Designing a minibinder against an RNA 2',3'-cyclic phosphodiesterase

The target is the RNA 2',3'-cyclic phosphodiesterase of an Ignavibacteriota bacterium: MTNRLFIGLDLPESTIEYITNLRNEIYGSSNNIKWEGEDKLHITIKFLGDVGENLLELIKDRLENIELFQIEAELNGFNFFVKNNNPNILYIGLKENSDIKKLHSEIEDECELLGFTKEKRKFKPHLTLLRIRGKEDLNQLNKFNNLKIEHNFKISSFSLIKSELKPTGSEYTIIKSFKLI

The starting design is a 74-residue minibinder: QRRVSAEEKLREYRRINDPDELRRLLVQLVAEGVRLTAEELLAFLEAKRSDKDGEFADGDFDDIIEAYNAALAQ

Structure prediction before any mutation:
């Protein structure tokens, strides 16, 4: 039996609620949008791919070795990833943070000991809010550009998460959460 | 159902690395009268998701499943 796994950065419920309330306030009440479901909102630290049951237990053991303090973090604001010169994904990011970089580096190191290749691309933590399909109200989407926000929060844990494809779409299940001190 | 033809098309679709093109082609199967079971669709998408090229995100698979189901409902 294999599991498709990734490691996610845990955000407080109050921060998730802040983000979703603000997103709704900015965009308004138009019916022509399909937000990412709240149960799907996440920030990926590292994708692990398909993992067998024995390796899963080893991953849990390695991640338990991470002993870092809770992280004081701040939202960086909304932005868009672009595909073919058009906005493709609306996301919200985190301000640059050396403690987040250290957590990411330690997770990469622990996973490398188990054979997971380190990610070569720069780590850019972000939470996807919308995959843009072309039916959205462009005037409302434009409101997300250059918006300044201030929201501080504490990161108290990270989680090992299983991803399954279901007839209704992908579904995420927390396998184990790892507390920061 | 035209299952032999569907199997041949899915083998060709396995090579497609553009999620938007794959979505369109799978929806086109429904328009052509081909009805994959949920099991068949998910097996194909899981195989595609296991490809090492890293071209597809989970959100791409969500969009494909949604579009396919919407086409079936028509």
């Amino acid at each position: 039996m294999t599991n498709r796994l990734f490691i996610g950065l845990d955000l407080p419920e109050s921060t998730i609620e802040y983000i979703t309330n603000l997103r709704n306030e900015i965009y308004g009440s138009s019916n022509n949008i399909k937000w990412e479901g709240e149960d799907k909102l996440h920030i990926t630290i590292k994708f692990l791919g398909d993992v067998g049951e024995n390796l899963l237990e080893l991953i849990k053991d390695r991640l338990e070795n991470i002993e870092l303090f809770q992280i004081e973090a701040e939202l960086n604001g909304f932005n868009f990833f672009v595909k073919n010169n058009n906005p493709n994904i609306l996301y919200i990011g985190l301000k640059e943070n050396s403690d987040i970089k250290k957590l990411h580096s330690e997770i990469e190191d622990e996973c490398e000991l188990l054979g997971f290749t380190k990610e070569k691309r720069k780590f850019k933590p972000h939470l996807t809010l919308l995959r843009i399909r072309g039916k959205e109200d462009l005037n409302q989407l434009n409101k997300f550009n250059n918006l300044k926000i201030e929201h501080n929060f504490k990161i108290s844990s990270f989680s090992l998460i299983k991803s399954e494809l279901k007839p209704t779409g992908s579904e995420y299940t927390i396998i184990k959460s790892f507390k920061l001190i | 159902q035209r299952r032999v033809s569907a199997e041949e098309k899915l083998r060709e679709y396995r090579r497609i690395n553009d999620p938007d093109e794959l979505r369109r082609l799978l929806v086109q199967l429904v328009a052509e009268g081909v009805r994959l079971t949920a099991e068949e669709l998910l097996a194909f998408l899981e195989a595609k998701r296991s490809d090492k090229d890293g071209e597809f995100a989970d959100g791409d698979f969500d969009d494909i499943i949604e579009a396919y189901n919407a086409a079936l409902a028509q």

The binder meets the site mainly through its third and fourth helices. The target's stretch from Ser163 to Ser170 offers hydrogen-bonding groups and the nonpolar surfaces of Leu165 and Pro167. Nearby, the target is largely positive, with Arg4, Lys34, Lys40, Arg131 and Arg133, though it also presents acidic Glu36 and Asp50. Structures and outcomes here are computed, not measured, and each verdict reflects how a predictive model rates the interface.

1. Problem: The starting design is the running best. What happens on changing its arginine 49 to serine, leucine 42 to methionine and aspartate 62 to asparagine? Solution: The mutant is predicted to bind worse. Met42 keeps leucine's contacts, but the short Ser49 no longer reaches the target's Ser163 or Leu165. Neutral Asn62 gives up a salt bridge to the target's Lys40, and binder Glu66 loses its bridge to Lys34. Any of these losses may contribute.

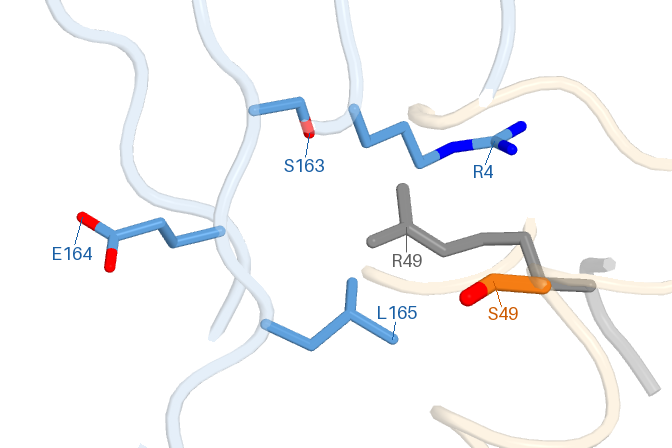
Binder arginine 49 to serine is shown with the old side chain gray, the new one orange, and target residues including Arg4, Ser163 and Leu165 blue. The close-ups each come from a single predicted structure, whose polar contacts are dashed; the text follows the consensus of the predictions, so the two can differ.

2. Problem: How does the binder respond to changing arginine 49 to proline and serine 50 to aspartate, both in helix 3? Solution: The pair is computed to be unfavorable. Pro49 makes no lasting contact, and Asp50 rests against the target's Phe47 instead of hydrogen bonding to the target's own Asp50. Proline may disturb the helix, and the two aspartates may repel each other.

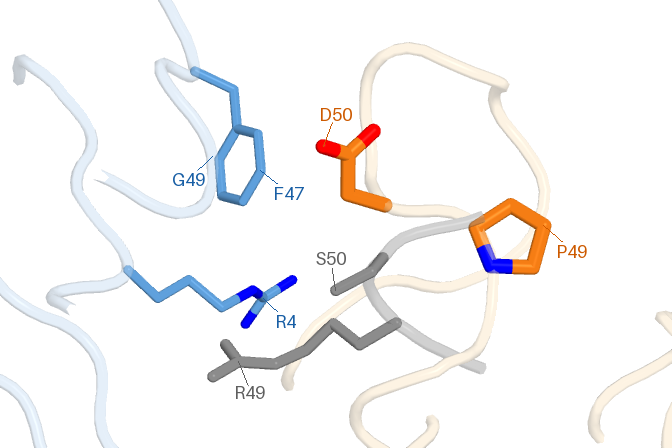
Binder arginine 49 to proline and serine 50 to aspartate appear near target Arg4 and Phe47, with the old binder laid onto the new pose.

3. Problem: What follows from changing the binder's glutamate 46 to glutamine and phenylalanine 61 to leucine? Solution: Predicted binding is about the same, so the running best stands. Leu61 still lies against the target's Leu165, suggesting that an aromatic ring is unnecessary there. Gln46 only grazes that leucine, while binder Ile65 gains contact with it.

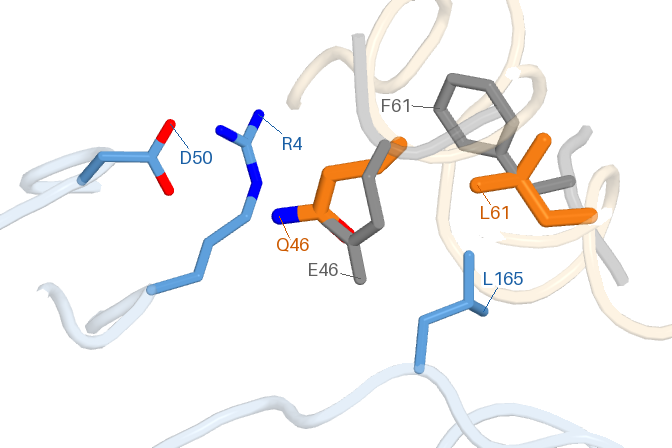
Binder glutamate 46 to glutamine and phenylalanine 61 to leucine are drawn with target Arg4, Asp50 and Leu165.

4. Problem: In binder helix 4, what comes of changing aspartate 63 to glutamate, isoleucine 65 to histidine and glutamate 66 to tyrosine? Solution: These replacements are predicted to weaken binding. His65 adds hydrogen bonds to the target backbone at Lys166 and Pro167. However, Glu63 loses the salt bridge to target Arg131 and approaches the target's negative Glu36, while Tyr66 cannot form a bridge to Lys34. Poorer charge pairing may outweigh the new bonds.

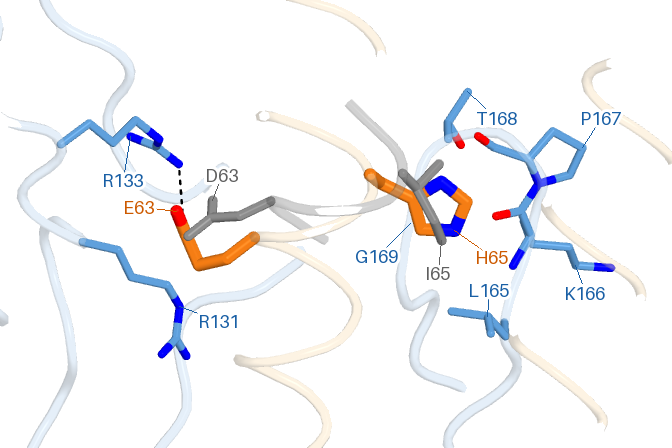
Binder isoleucine 65 to histidine and aspartate 63 to glutamate appear with target Arg131, Arg133, Lys166 and Pro167.

5. Problem: What is the effect of changing the binder's glutamate 46 to methionine and aspartate 60 to proline? Solution: This mutant is predicted to bind worse. Met46 hardly reaches the target's Leu165, Pro60 forfeits a salt bridge to target Arg131, and binder Arg49 lets go of Ser163 and Leu165 on the target. The cost may thus be spread over both helices.

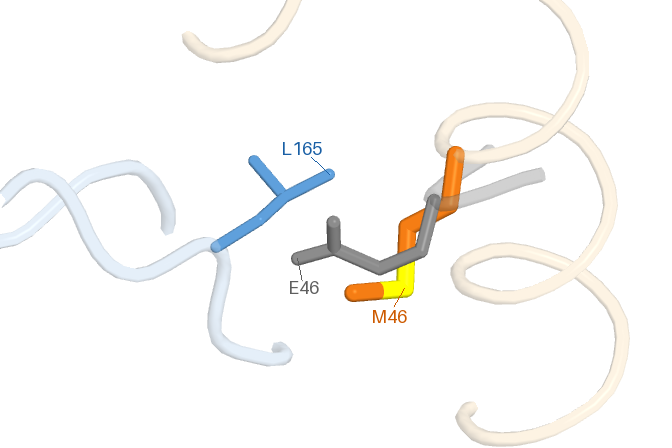
Binder glutamate 46 to methionine is shown beside target Leu165.

6. Problem: How does the binder fare on changing asparagine 17 to aspartate, aspartate 20 to glutamate and arginine 49 to methionine? Solution: The set is computed to be unfavorable. Loop position 17 has no stable target contact either way. Glu20, in helix 2, loses the salt bridge to target Lys83. Met49 still lies against the target's Arg4 and Leu165, but lacks arginine's polar tip and no longer hydrogen bonds to Ser163.

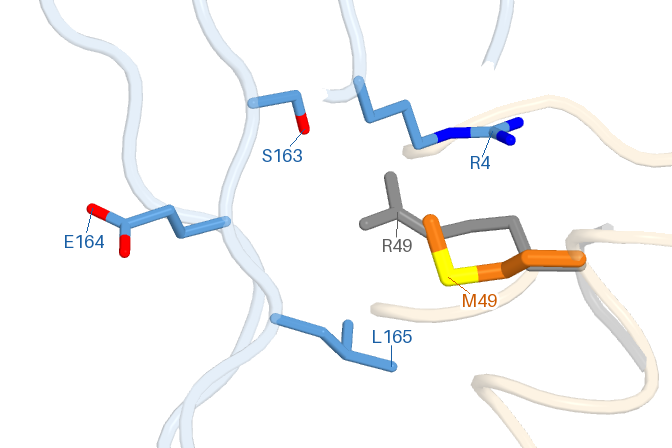
Binder arginine 49 to methionine is drawn with target Arg4, Ser163 and Leu165.

7. Problem: What about changing glycine 59 to tryptophan and aspartate 62 to glutamine in binder helix 4? Solution: The mutant is predicted to bind far worse. Trp59 loses glycine's backbone hydrogen bond to target Arg131. Gln62 touches the target's Gly169 but gives up both the Lys40 salt bridge and the hydrogen bonds to Ser170. Losing this polar anchor is a plausible cause, though tryptophan's bulk may also matter.

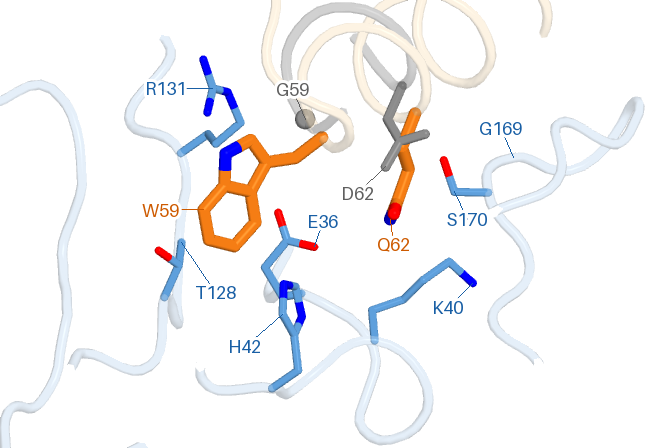
Binder aspartate 62 to glutamine and glycine 59 to tryptophan appear among target Lys40, Arg131, Gly169 and Ser170.

8. Problem: What results from changing the binder's proline 19 to glutamate and alanine 38 to phenylalanine? Solution: The pair is predicted to weaken binding. Glu19 finds no steady partner, while Phe38 extends the contact with target Pro167 to Lys166. Helix 4 also changes partners: Asp58 loses its hydrogen bond to target Ser163, and Asp60 trades target Arg131 for Lys40, nearing the negative Glu36. These shifts may offset the added packing.

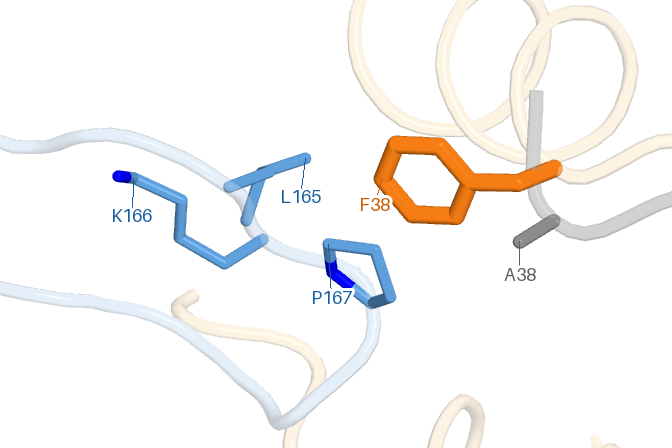
Binder alanine 38 to phenylalanine is shown with target Leu165, Lys166 and Pro167.

9. Problem: What happens on changing the binder's arginine 49 to isoleucine and isoleucine 65 to tyrosine? Solution: The combination is computed to be strongly unfavorable. The old residues contact the target's Arg4, Ser163 and Leu165 from helix 3, and Thr168 and Gly169 from helix 4. The mutant cannot be placed reliably, so there are no new contacts to explain the result.

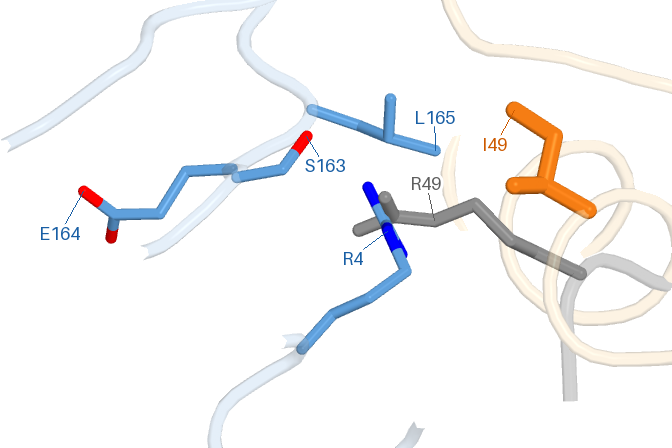
Binder arginine 49 to isoleucine is drawn with target Arg4, Ser163 and Leu165.

10. Problem: How does the binder respond to changing arginine 49 to alanine, serine 50 to phenylalanine and glutamate 66 to leucine? Solution: It is predicted to bind worse. Ala49 touches only Arg4 on the target, Phe50 leans on target Asp50 without serine's hydrogen bond, and Leu66 loses the salt bridge to target Lys34. Each replacement removes polar interactions, so none can be singled out.

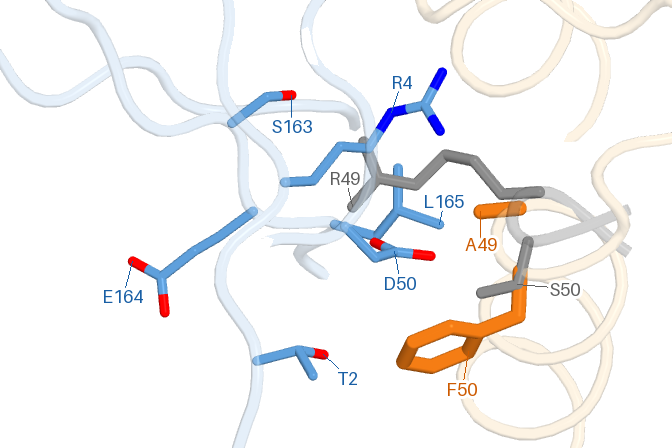
Binder arginine 49 to alanine and serine 50 to phenylalanine appear with target Arg4, Asp50 and Leu165.

11. Problem: What comes of changing alanine 38 to methionine and arginine 49 to alanine in binder helix 3? Solution: The mutant is predicted to bind better and becomes the running best, carrying both replacements forward. Met38 keeps the contact with target Pro167. Ala49 gives up the bonds to target Ser163 but removes a positive charge beside target Arg4, and binder Glu46 now bridges to Arg4 and hydrogen bonds to the Leu165 backbone. Reduced repulsion may help, but Ala49 also occurs in mutant 10, so the accompanying replacements evidently matter.

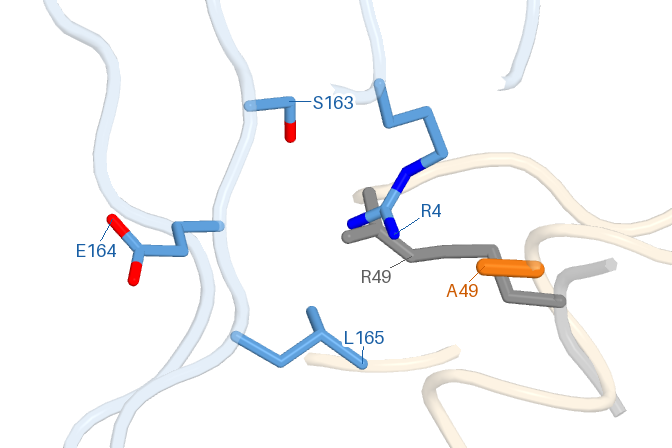
Binder arginine 49 to alanine is shown beside target Arg4, Ser163 and Leu165.

12. Problem: What follows from changing the binder's leucine 45 to glutamine, glutamate 46 to tryptophan and asparagine 69 to alanine? Solution: The set is predicted to weaken binding greatly. Tryptophan cannot reproduce Glu46's salt bridge to target Arg4, and alanine lacks the amide with which Asn69 can bond to the target's Pro167 backbone. No trustworthy pose emerges, so these explanations remain tentative.

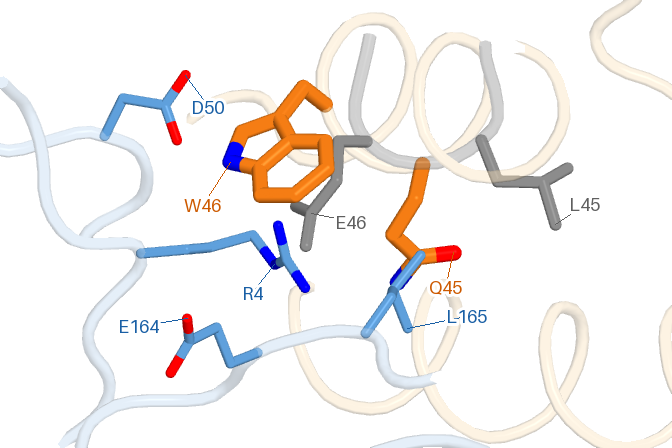
Binder glutamate 46 to tryptophan and leucine 45 to glutamine are laid onto the earlier design's pose near target Arg4, Asp50 and Leu165.

13. Problem: What is the effect of changing the binder's aspartate 20 to glutamate, glutamate 46 to histidine and asparagine 69 to methionine? Solution: This mutant is predicted to bind far worse. His46 merely brushes the target, losing the bonds to Arg4 and Leu165. Met69 drops the hydrogen bond to target Pro167, and Glu20 loses an already faint contact with target Lys83. A new salt bridge from binder Asp58 to Arg4 apparently cannot compensate.

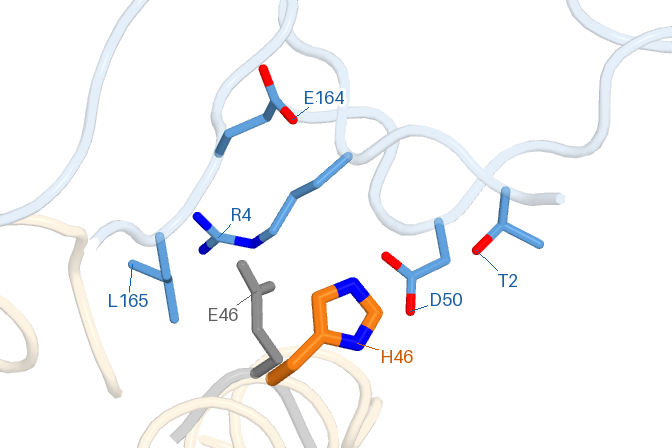
Binder glutamate 46 to histidine is drawn with target Thr2, Arg4, Asp50 and Leu165.

14. Problem: How does the binder fare on changing glutamate 46 to lysine, alanine 57 to serine and glycine 59 to asparagine? Solution: The replacements are predicted to strengthen binding, and all three join the running best. Lys46 still lies against target Leu165 but loses glutamate's polar bonds, while binder Asp58 takes over the salt bridge to target Arg4. Loop residue Ser57 grazes that arginine, and Asn59 settles against target Arg131. Binder Glu66 gains bridges to target Arg131 and Arg133, as Asp63 loses its bridge to the latter. The gain may come from this rearranged charge pairing.

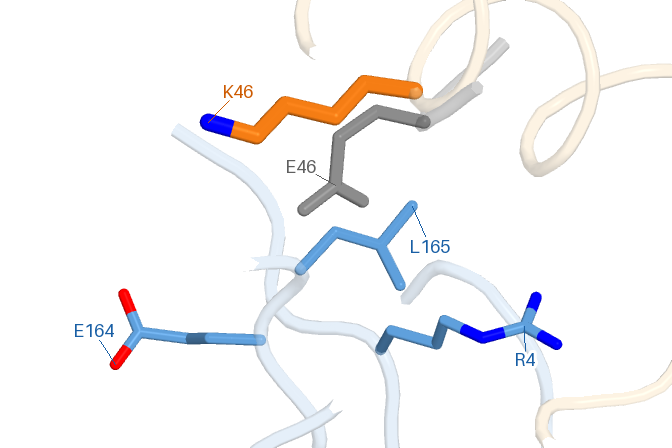
Binder glutamate 46 to lysine appears beside target Arg4, Glu164 and Leu165.

15. Problem: What about changing leucine 45 to isoleucine and alanine 49 to leucine in binder helix 3? Solution: The pair is computed to be unfavorable. Leu49 reaches target Leu165 but loses the backbone hydrogen bond to Arg4. Binder Ile45 and Leu42 now lack steady contact with Leu165, and Asp58 loses its hydrogen bond to target Tyr172. Extra bulk at position 49 may unsettle neighboring contacts.

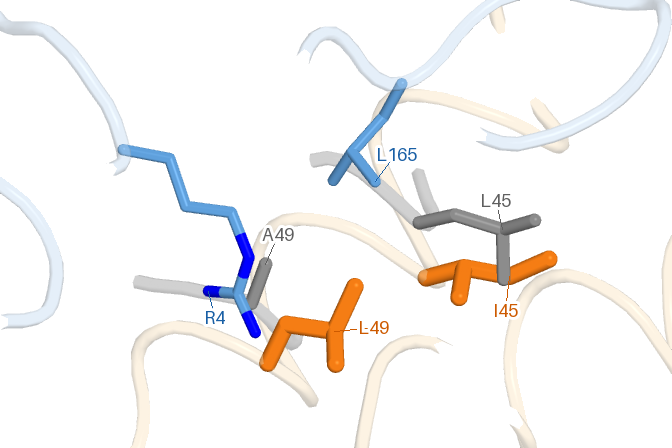
Binder alanine 49 to leucine and leucine 45 to isoleucine are shown with target Arg4 and Leu165.

16. Problem: In binder helix 4, what results from changing aspartate 58 to glutamate, phenylalanine 61 to leucine and aspartate 63 to tyrosine? Solution: The mutant is predicted to bind far worse. The longer Glu58 holds the target's Arg4 and Ser163 but loses Tyr172 and Ser170. Tyr63 lies against target Arg131 and Arg133 without a salt bridge. These seem likelier causes than Leu61, which keeps its contact with target Leu165 and is tolerated in mutant 3.

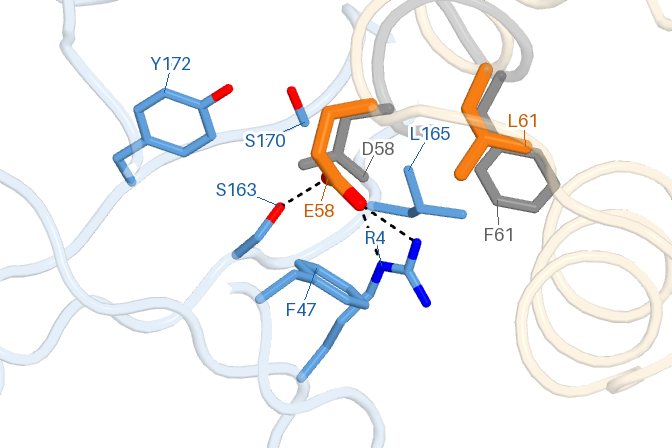
Binder aspartate 58 to glutamate and phenylalanine 61 to leucine appear among target Arg4, Ser163, Leu165, Ser170 and Tyr172.

17. Problem: What happens on changing the binder's aspartate 20 to tryptophan, serine 50 to tyrosine and aspartate 62 to asparagine? Solution: The set is computed to be strongly unfavorable. Trp20 exchanges a salt bridge to target Lys83 for contact with neighboring Asn84, and Tyr50 loses the hydrogen bond to target Asp50. Asn62 keeps its bonds to target Ser170 but not the Lys40 bridge. Added packing seems a poor substitute for these polar pairings.

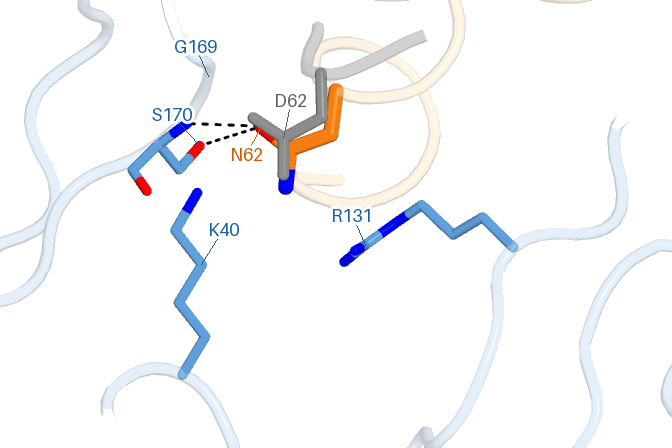
Binder aspartate 62 to asparagine is drawn with target Lys40, Arg131, Gly169 and Ser170.

The overall best is mutant 14, which carries Met38, Lys46, Ala49, Ser57 and Asn59. It has a confidently modelled interface and is predicted to bind far better than the starting design.

Its sequence is: QRRVSAEEKLREYRRINDPDELRRLLVQLVAEGVRLTMEELLAFLKAKASDKDGEFSDNDFDDIIEAYNAALAQ

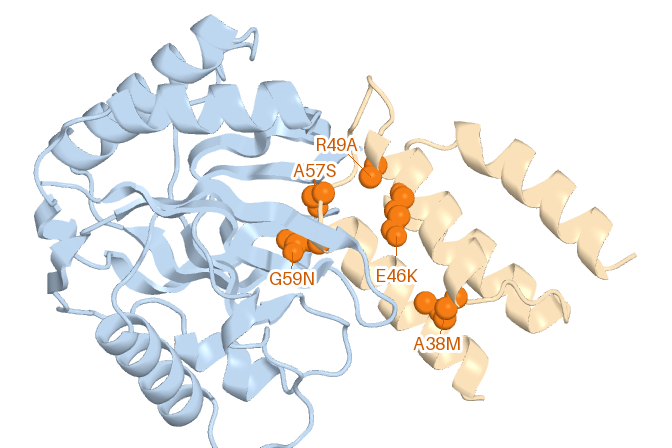
The whole final complex shows the target in pale blue and the binder in pale orange, with side chains that differ from the start as orange spheres.

The predictions favor an acidic helix 4 facing the target's positive residues. Binder Asp58 engages target Arg4, Ser163 and Tyr172; Asp62 engages Lys40 and Ser170; Asp63 pairs with Arg131; and Glu66 reaches Lys34, Arg131 and Arg133. They also favor nonpolar cover for the target's stretch from Leu165 to Gly169, supplied by binder Met38, Leu42, Phe61, Ile65 and probably the carbon chain of Lys46. Binder Asp20, Ser50 and Asn69 add polar links, while a small residue at 49 and asparagine at 59 suit the best combination.

The predictions disfavor mutants that neutralize binder Asp62, lengthen Asp58 or Asp63, put aromatic bulk at 50 or 59, or insert proline into the contacting helices. Because every mutant combines replacements, these preferences are inferred from patterns and are not established for any single position.